Substitutions in a minibinder against an HTH hxlR-type protein

The target is an HTH hxlR-type domain-containing protein from Pseudomonadota.

Target sequence: MENKTNDVNMHEEMRRAFNILSGKWKLEIMWLLNQKIYRFGELKKGIPGITQHMLTTKLRELEADGLISRKVYAEVPPRVEYSITAKAKGLEPTMRELTKWWIKHKDTTVINKISVGRPTKQ

Starting binder sequence: SKAERKMLEEVREAMREELEEAEKQVEEEEPGLSPAEREKKVLLIIAENPKMSSPFFLYVYYKEKLQ

Computed backbone of the complex, before any changes:
Amino acid sequence: MENKTNDVNMHEEMRRAFNILSGKWKLEIMWLLNQKIYRFGELKKGIPGITQHMLTTKLRELEADGLISRKVYAEVPPRVEYSITAKAKGLEPTMRELTKWWIKHKDTTVINKISVGRPTKQ
Amino acid sequence: SKAERKMLEEVREAMREELEEAEKQVEEEEPGLSPAEREKKVLLIIAENPKMSSPFFLYVYYKEKLQ
Repeated sequence: MENKTNDVNMHEEMRRAFNILSGKWKLEIMWLLNQKIYRFGELKKGIPGITQHMLTTKLRELEADGLISRKVYAEVPPRVEYSITAKAKGLEPTMRELTKWWIKHKDTTVINKISVGRPTKQ
Repeated sequence: SKAERKMLEEVREAMREELEEAEKQVEEEEPGLSPAEREKKVLLIIAENPKMSSPFFLYVYYKEKLQ
């Protein structure tokens, strides 16, 4: 009974998939890299408020998930470029459907400001 | 800073052209929609664009509207 690995692995894999772009900055990084190839400094300048440490951490996470590729050119000093991968491009239709779903449904939350007494001017 | 504003401006410029074309399309195909209905249709058109199919475009779009 110890090993229901098929069911446990499925739930763990789905949680991992839902977390693939979780965390601040990852959507910004992926959007930029979907436009063109970037160097580290260009990405840092392109994302307001991101620190060097945060950018390094997020890029490593994205690379580990196979969503971006890092390429080092043997120059002096070395030139490092980041690009989006085919795996990440394959995620695009899913992100599109999620975005469309949100656009269609975001206004179904409770309306604040409903009839809660109009402020009396005097 | 300037660097932060530059990134948002580049994203904004890319979105602006797409938004203008989408707004024109909706007005031509469905004149008379309320402003809220028009906005929803415009954003759905933008969401079909592979370059704009990230939730990030919604972040930039609404950040500008909240100013």

All structures and binding effects described here are computed predictions, not experimental measurements.

Q: Ala47, in the binder's second helix, lightly brushes the target's Arg96, Thr99, Lys100 and Ile103. What does Ala47Glu do?

A: The mutant is predicted to bind more weakly, so the starting design remains the parent. Its pose is too uncertain for contacts to explain why.

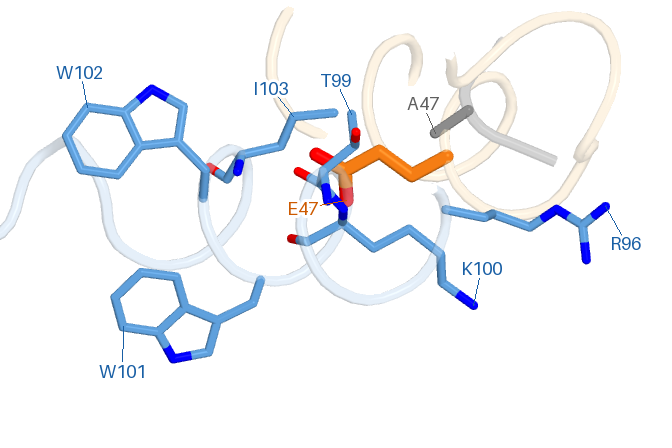
Ala47Glu laid onto the parent's pose, with the old side chain gray, the new one orange and target residues, including Arg96, Thr99, Lys100 and Ile103, blue. Throughout, dashed lines are the polar contacts of just the one model drawn; some don't hold up in repeat predictions, and the text doesn't count them.

Q: Phe56, in the binder's third helix, lies against the target's Glu28 and Trp31. What happens with Phe56Ala?

A: Predicted binding is far tighter, and this mutant becomes the parent. Ala56 only grazes target Thr99, while binder Tyr62 now meets target Glu28 and binder Glu10 reaches target Pro48. Removing the bulky ring probably lets the binder settle into a better position.

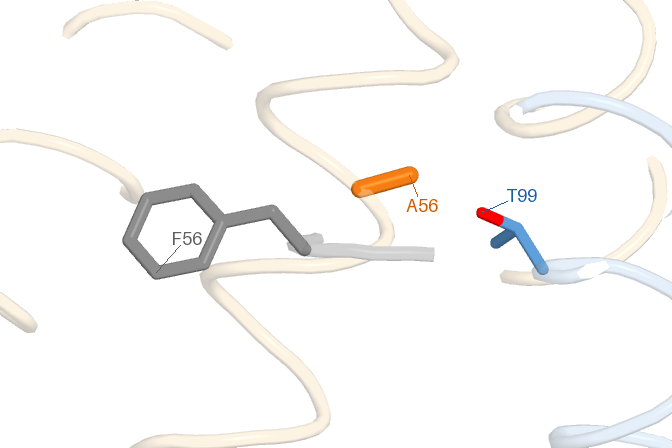
Phe56Ala beside target Thr99, with the old binder laid onto the new pose.

Q: Ser54, in the same helix, makes only slight contact with target Trp31. How does Ser54Trp fare?

A: It is predicted to bind more tightly and is carried forward. Trp54 touches the target's Ile20, Leu27, Met30, Trp31, Asn34, Glu92 and Met95, apparently filling a largely hydrophobic pocket that serine leaves empty. Binder Lys40 and Ser53 gain contacts with target Ile103 and Glu92 respectively, while binder Leu44 leaves target Lys100.

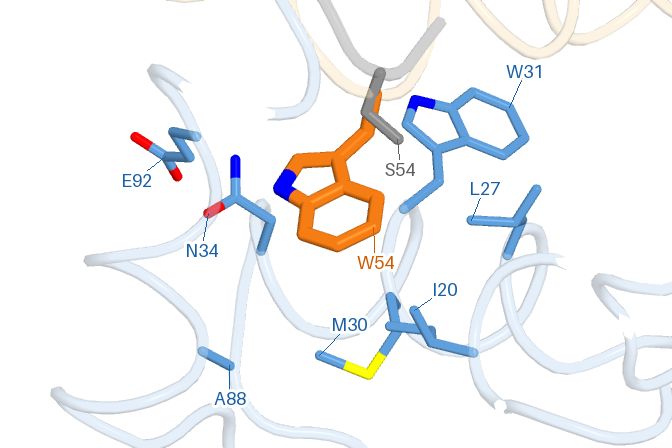
Ser54Trp among target residues including Ile20, Leu27, Met30, Trp31 and Glu92.

Q: Glu10, in the binder's first helix, rests on target Pro48. What follows from Glu10Met?

A: Tighter binding is predicted, making this the new parent. Met10 rests on the same proline, and binder Leu44 regains target Lys100. A nonpolar side chain likely suits the proline ring better than a carboxylate, which is costly to shield from water.

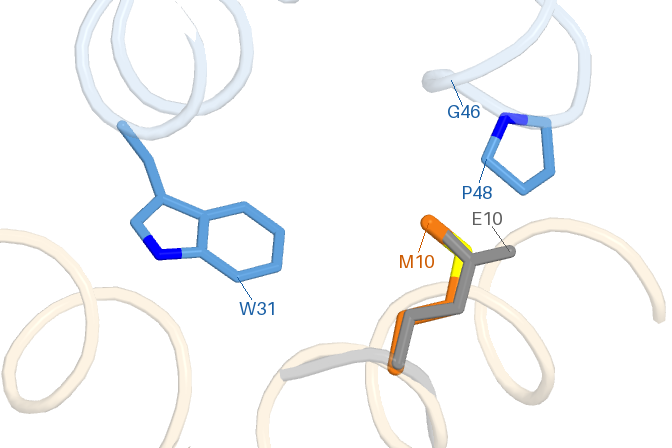
Glu10Met with target Trp31, Gly46 and Pro48.

Q: Ser53, at the start of the binder's third helix, touches target Glu92. Does Ser53Thr matter?

A: Predicted binding stays about the same, and the parent keeps serine. Thr53 retains the contact and adds a hydrogen bond to target Arg96, which may merely replace one with water.

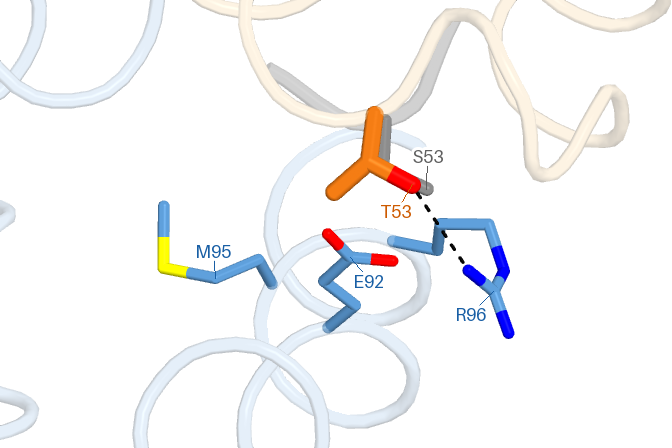
Ser53Thr with target Glu92, Met95 and Arg96.

Q: Binder Ala56 is just within reach of target Thr99. What does Ala56Leu do?

A: The mutant is predicted to bind about as tightly as the parent, so alanine stays. Leu56 sits against Thr99, but binder Ala47 shifts from that residue to target Lys100, and binder Glu48 and Trp54 lose packing against target Lys100 and Asn34 respectively. Since leucine is tolerated, the trouble with phenylalanine may be its larger, rigid ring.

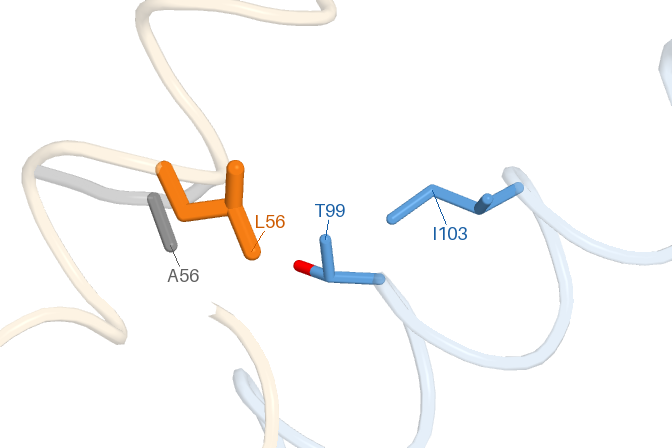
Ala56Leu with target Thr99 and Ile103.

Q: Ala3, in the binder's first helix, contacts target Pro48. What is the effect of Ala3Glu?

A: There is little predicted change, and the substitution is not kept. Glu3 touches target Pro48 and Gly49. So near the chain's end, its charge can probably stay in water.

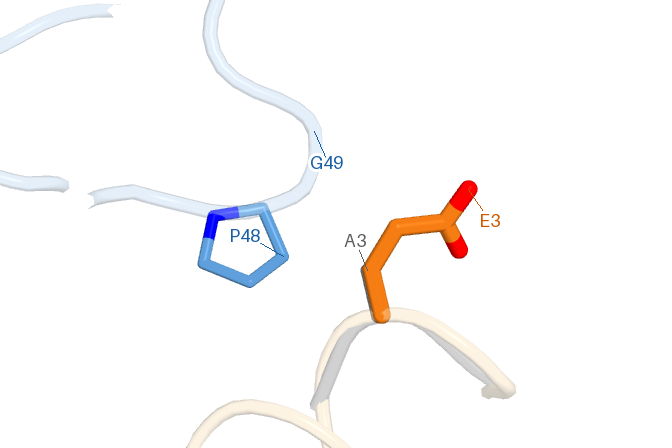
Ala3Glu with target Pro48 and Gly49.

Q: One helical turn along, binder Met7 lies against the target's Glu28 and Trp31. How does Met7Leu compare?

A: The two are predicted to bind similarly, and methionine remains. Leu7 keeps Glu28 and trades Trp31 for target Pro48, plausibly an even exchange of nonpolar surfaces. Binder Glu64 also loses its packing against target Lys106.

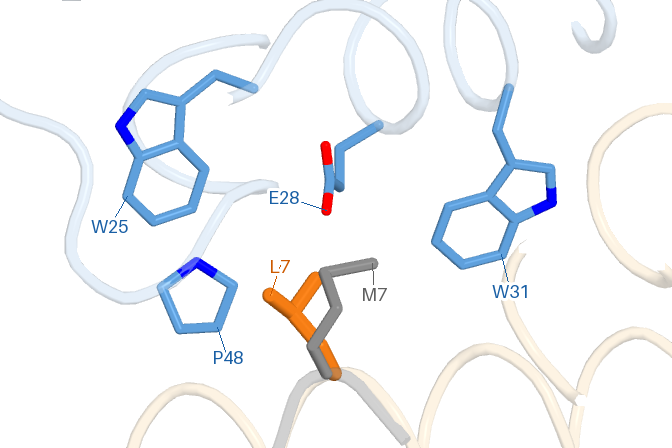
Met7Leu with target Trp25, Glu28, Trp31 and Pro48.

Q: Leu58, in the binder's third helix, nestles against the target's Leu27, Glu28 and Trp31. What about Leu58Met?

A: This mutant is predicted to bind more weakly and is set aside. Met58 touches the same residues, so the contacts do not explain the difference. Branched leucine may fit more snugly, or flexible methionine may cost more to hold still.

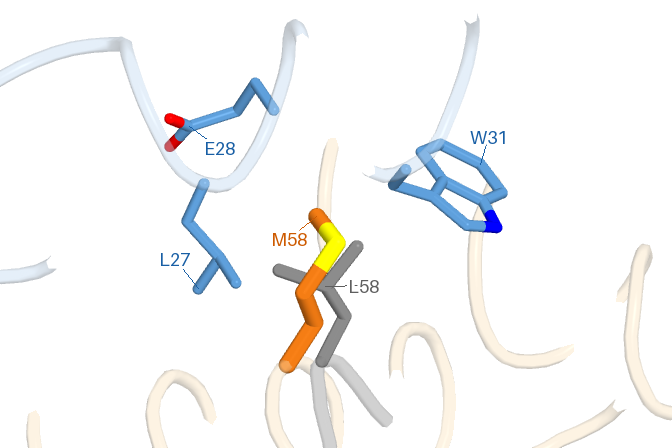
Leu58Met with target Leu27, Glu28 and Trp31.

Q: Binder Met10 sits on target Pro48. What happens with Met10Leu?

A: Predicted binding is essentially unchanged, and the parent stands. Leu10 keeps the proline contact, though binder Glu64 no longer lies against target Lys106. The position seems to need nonpolar character more than a particular shape.

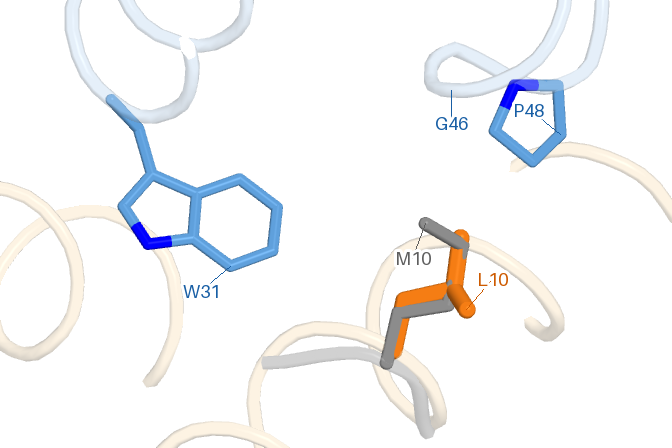
Met10Leu with target Trp31, Gly46 and Pro48.

Q: Lys40, in the binder's second helix, touches target Ile103 and Lys104 and hydrogen bonds to the latter's backbone. What does Lys40Gln do?

A: It leaves predicted binding about level, and lysine is retained. Gln40 loses the hydrogen bond and only skims both residues, suggesting that these contacts contribute little.

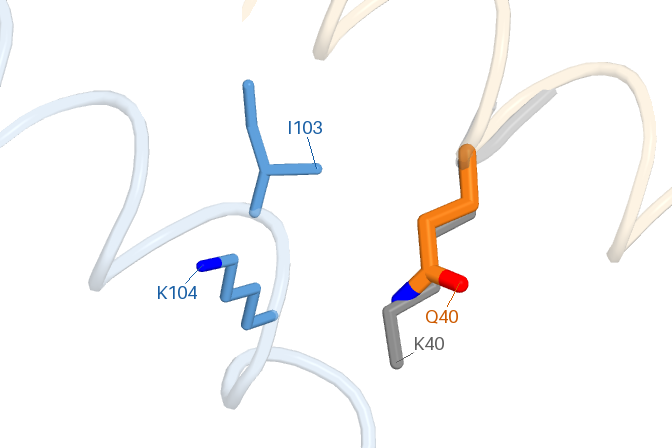
Lys40Gln with target Ile103 and Lys104.

Q: In the current parent, binder Ala47 sits against target Thr99. How does Ala47Lys fare?

A: The mutant is predicted to bind far more weakly and is dropped. Lys47 contacts target Lys100 and Ile103, bringing like charges together. Binder Glu48 and Glu64 lose packing against target Lys100 and Lys106 respectively, although binder Trp54 gains target Leu21. Both crowding and repulsion could contribute.

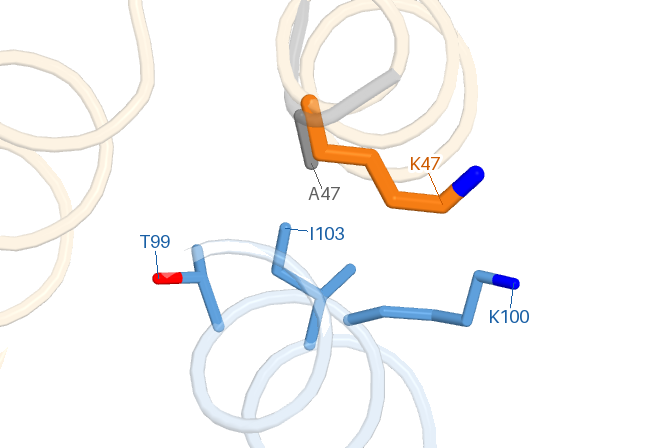
Ala47Lys with target Thr99, Lys100 and Ile103.

Q: What if that alanine beside target Thr99 takes the opposite charge, with Ala47Glu now made in the current parent?

A: Far weaker binding is predicted, so alanine stays. Glu47 touches target Thr99 and Lys100, but binder Glu48 loses its packing and salt bridge with that lysine. Binder Trp54 again gains target Leu21. Because both charges fare badly, size is the likelier common cause: a long side chain seems to displace Glu48 from its partner.

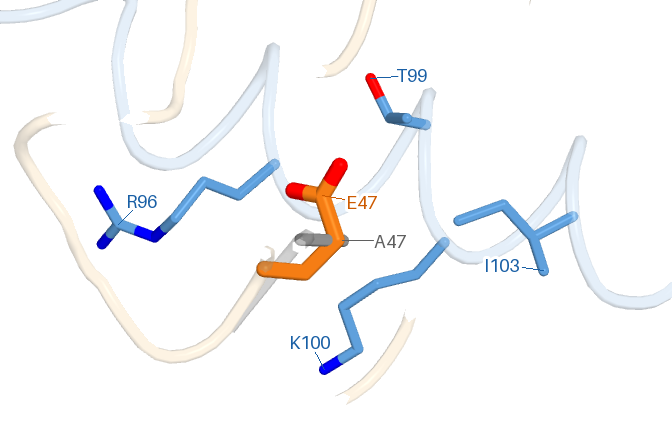
Ala47Glu with target Arg96, Thr99, Lys100 and Ile103.

Q: Binder Ala3 offers target Pro48 a methyl group. What comes of Ala3Ile?

A: No appreciable change in binding is predicted, and the parent is kept. Ile3 touches target Pro48 and Gly49, while binder Met7 and Glu64 lose packing against target Trp31 and Lys106 respectively. With alanine, glutamate and isoleucine comparable, this position looks permissive.

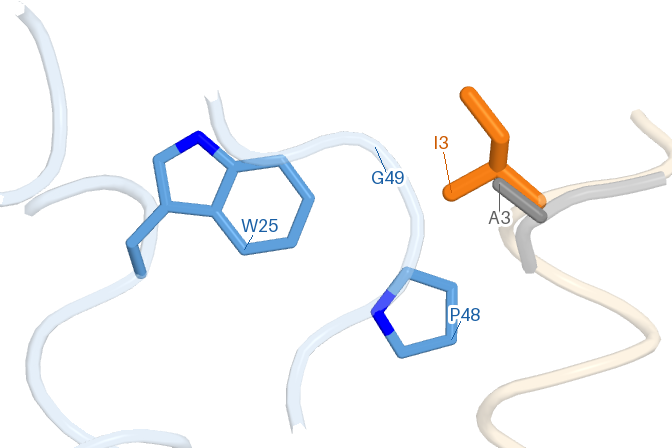
Ala3Ile with target Trp25, Pro48 and Gly49.

Q: Binder Trp54 now contacts the target's Leu27, Met30, Trp31, Asn34, Leu91, Glu92 and Met95, and hydrogen bonds to Glu92. What does Trp54Ser do?

A: The mutant is predicted to bind more weakly, so tryptophan remains. Ser54 scarcely reaches Trp31, and binder Glu64 loses packing against target Lys106. A new hydrogen bond from binder Ser53 to target Glu92 apparently cannot make up for the emptied pocket.

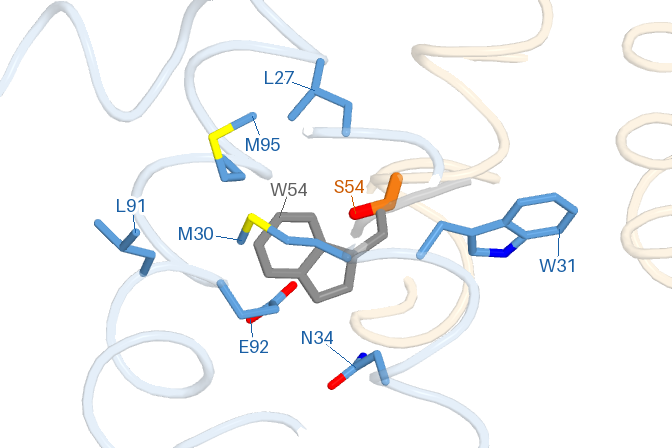
Trp54Ser among target residues including Leu27, Met30, Trp31, Glu92 and Met95.

Q: Phe57, in the binder's third helix, lies against the target's Leu21, Leu27, Met95 and Thr99. What is the effect of Phe57Ala?

A: Mutant and parent are predicted to bind about equally, and phenylalanine stays. Ala57 only brushes Met95 and Thr99, and binder Ala47 and Val60 lose packing against target Thr99 and Trp102 respectively. Binder Trp54 picks up target Leu21, which may compensate, but the contacts do not fully explain the tolerance.

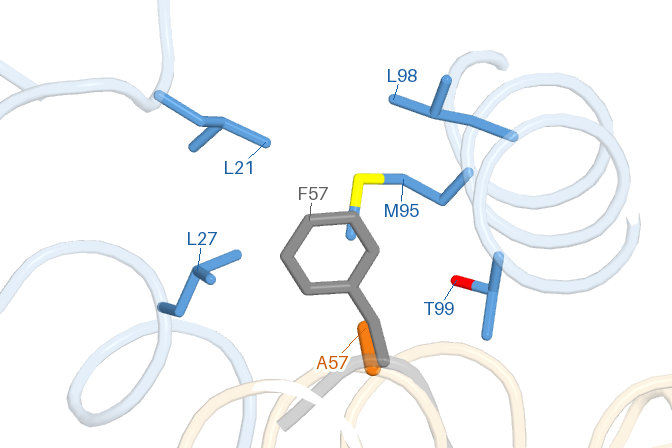
Phe57Ala with target Leu21, Leu27, Met95, Leu98 and Thr99.

The best design overall carries Glu10Met, Ser54Trp and Phe56Ala. It has a confidently modelled interface and is predicted to bind far more tightly than the starting design.

Final binder sequence: SKAERKMLEMVREAMREELEEAEKQVEEEEPGLSPAEREKKVLLIIAENPKMSWPAFLYVYYKEKLQ

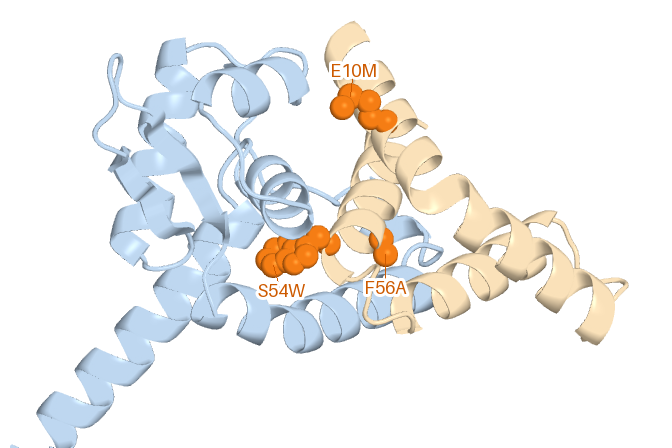
The final complex, with the target pale blue, the binder pale orange and side chains that differ from the start as orange spheres.

The predictions favor a binder anchored by its third helix, with tryptophan at position 54 filling the pocket around target Leu27, Met30, Trp31 and Met95, and leucine at 58 against target Leu27, Glu28 and Trp31. On the other helices, they favor nonpolar methionine or leucine at 10 against target Pro48, and a small residue at 47 that leaves binder Glu48 paired with target Lys100. Alanine or leucine serves at 56, and binder positions 3, 7, 40, 53 and 57 tolerate the substitutions tried.

The same predictions argue against long charged side chains at binder position 47, phenylalanine at 56, serine at 54, glutamate at 10 and methionine at 58.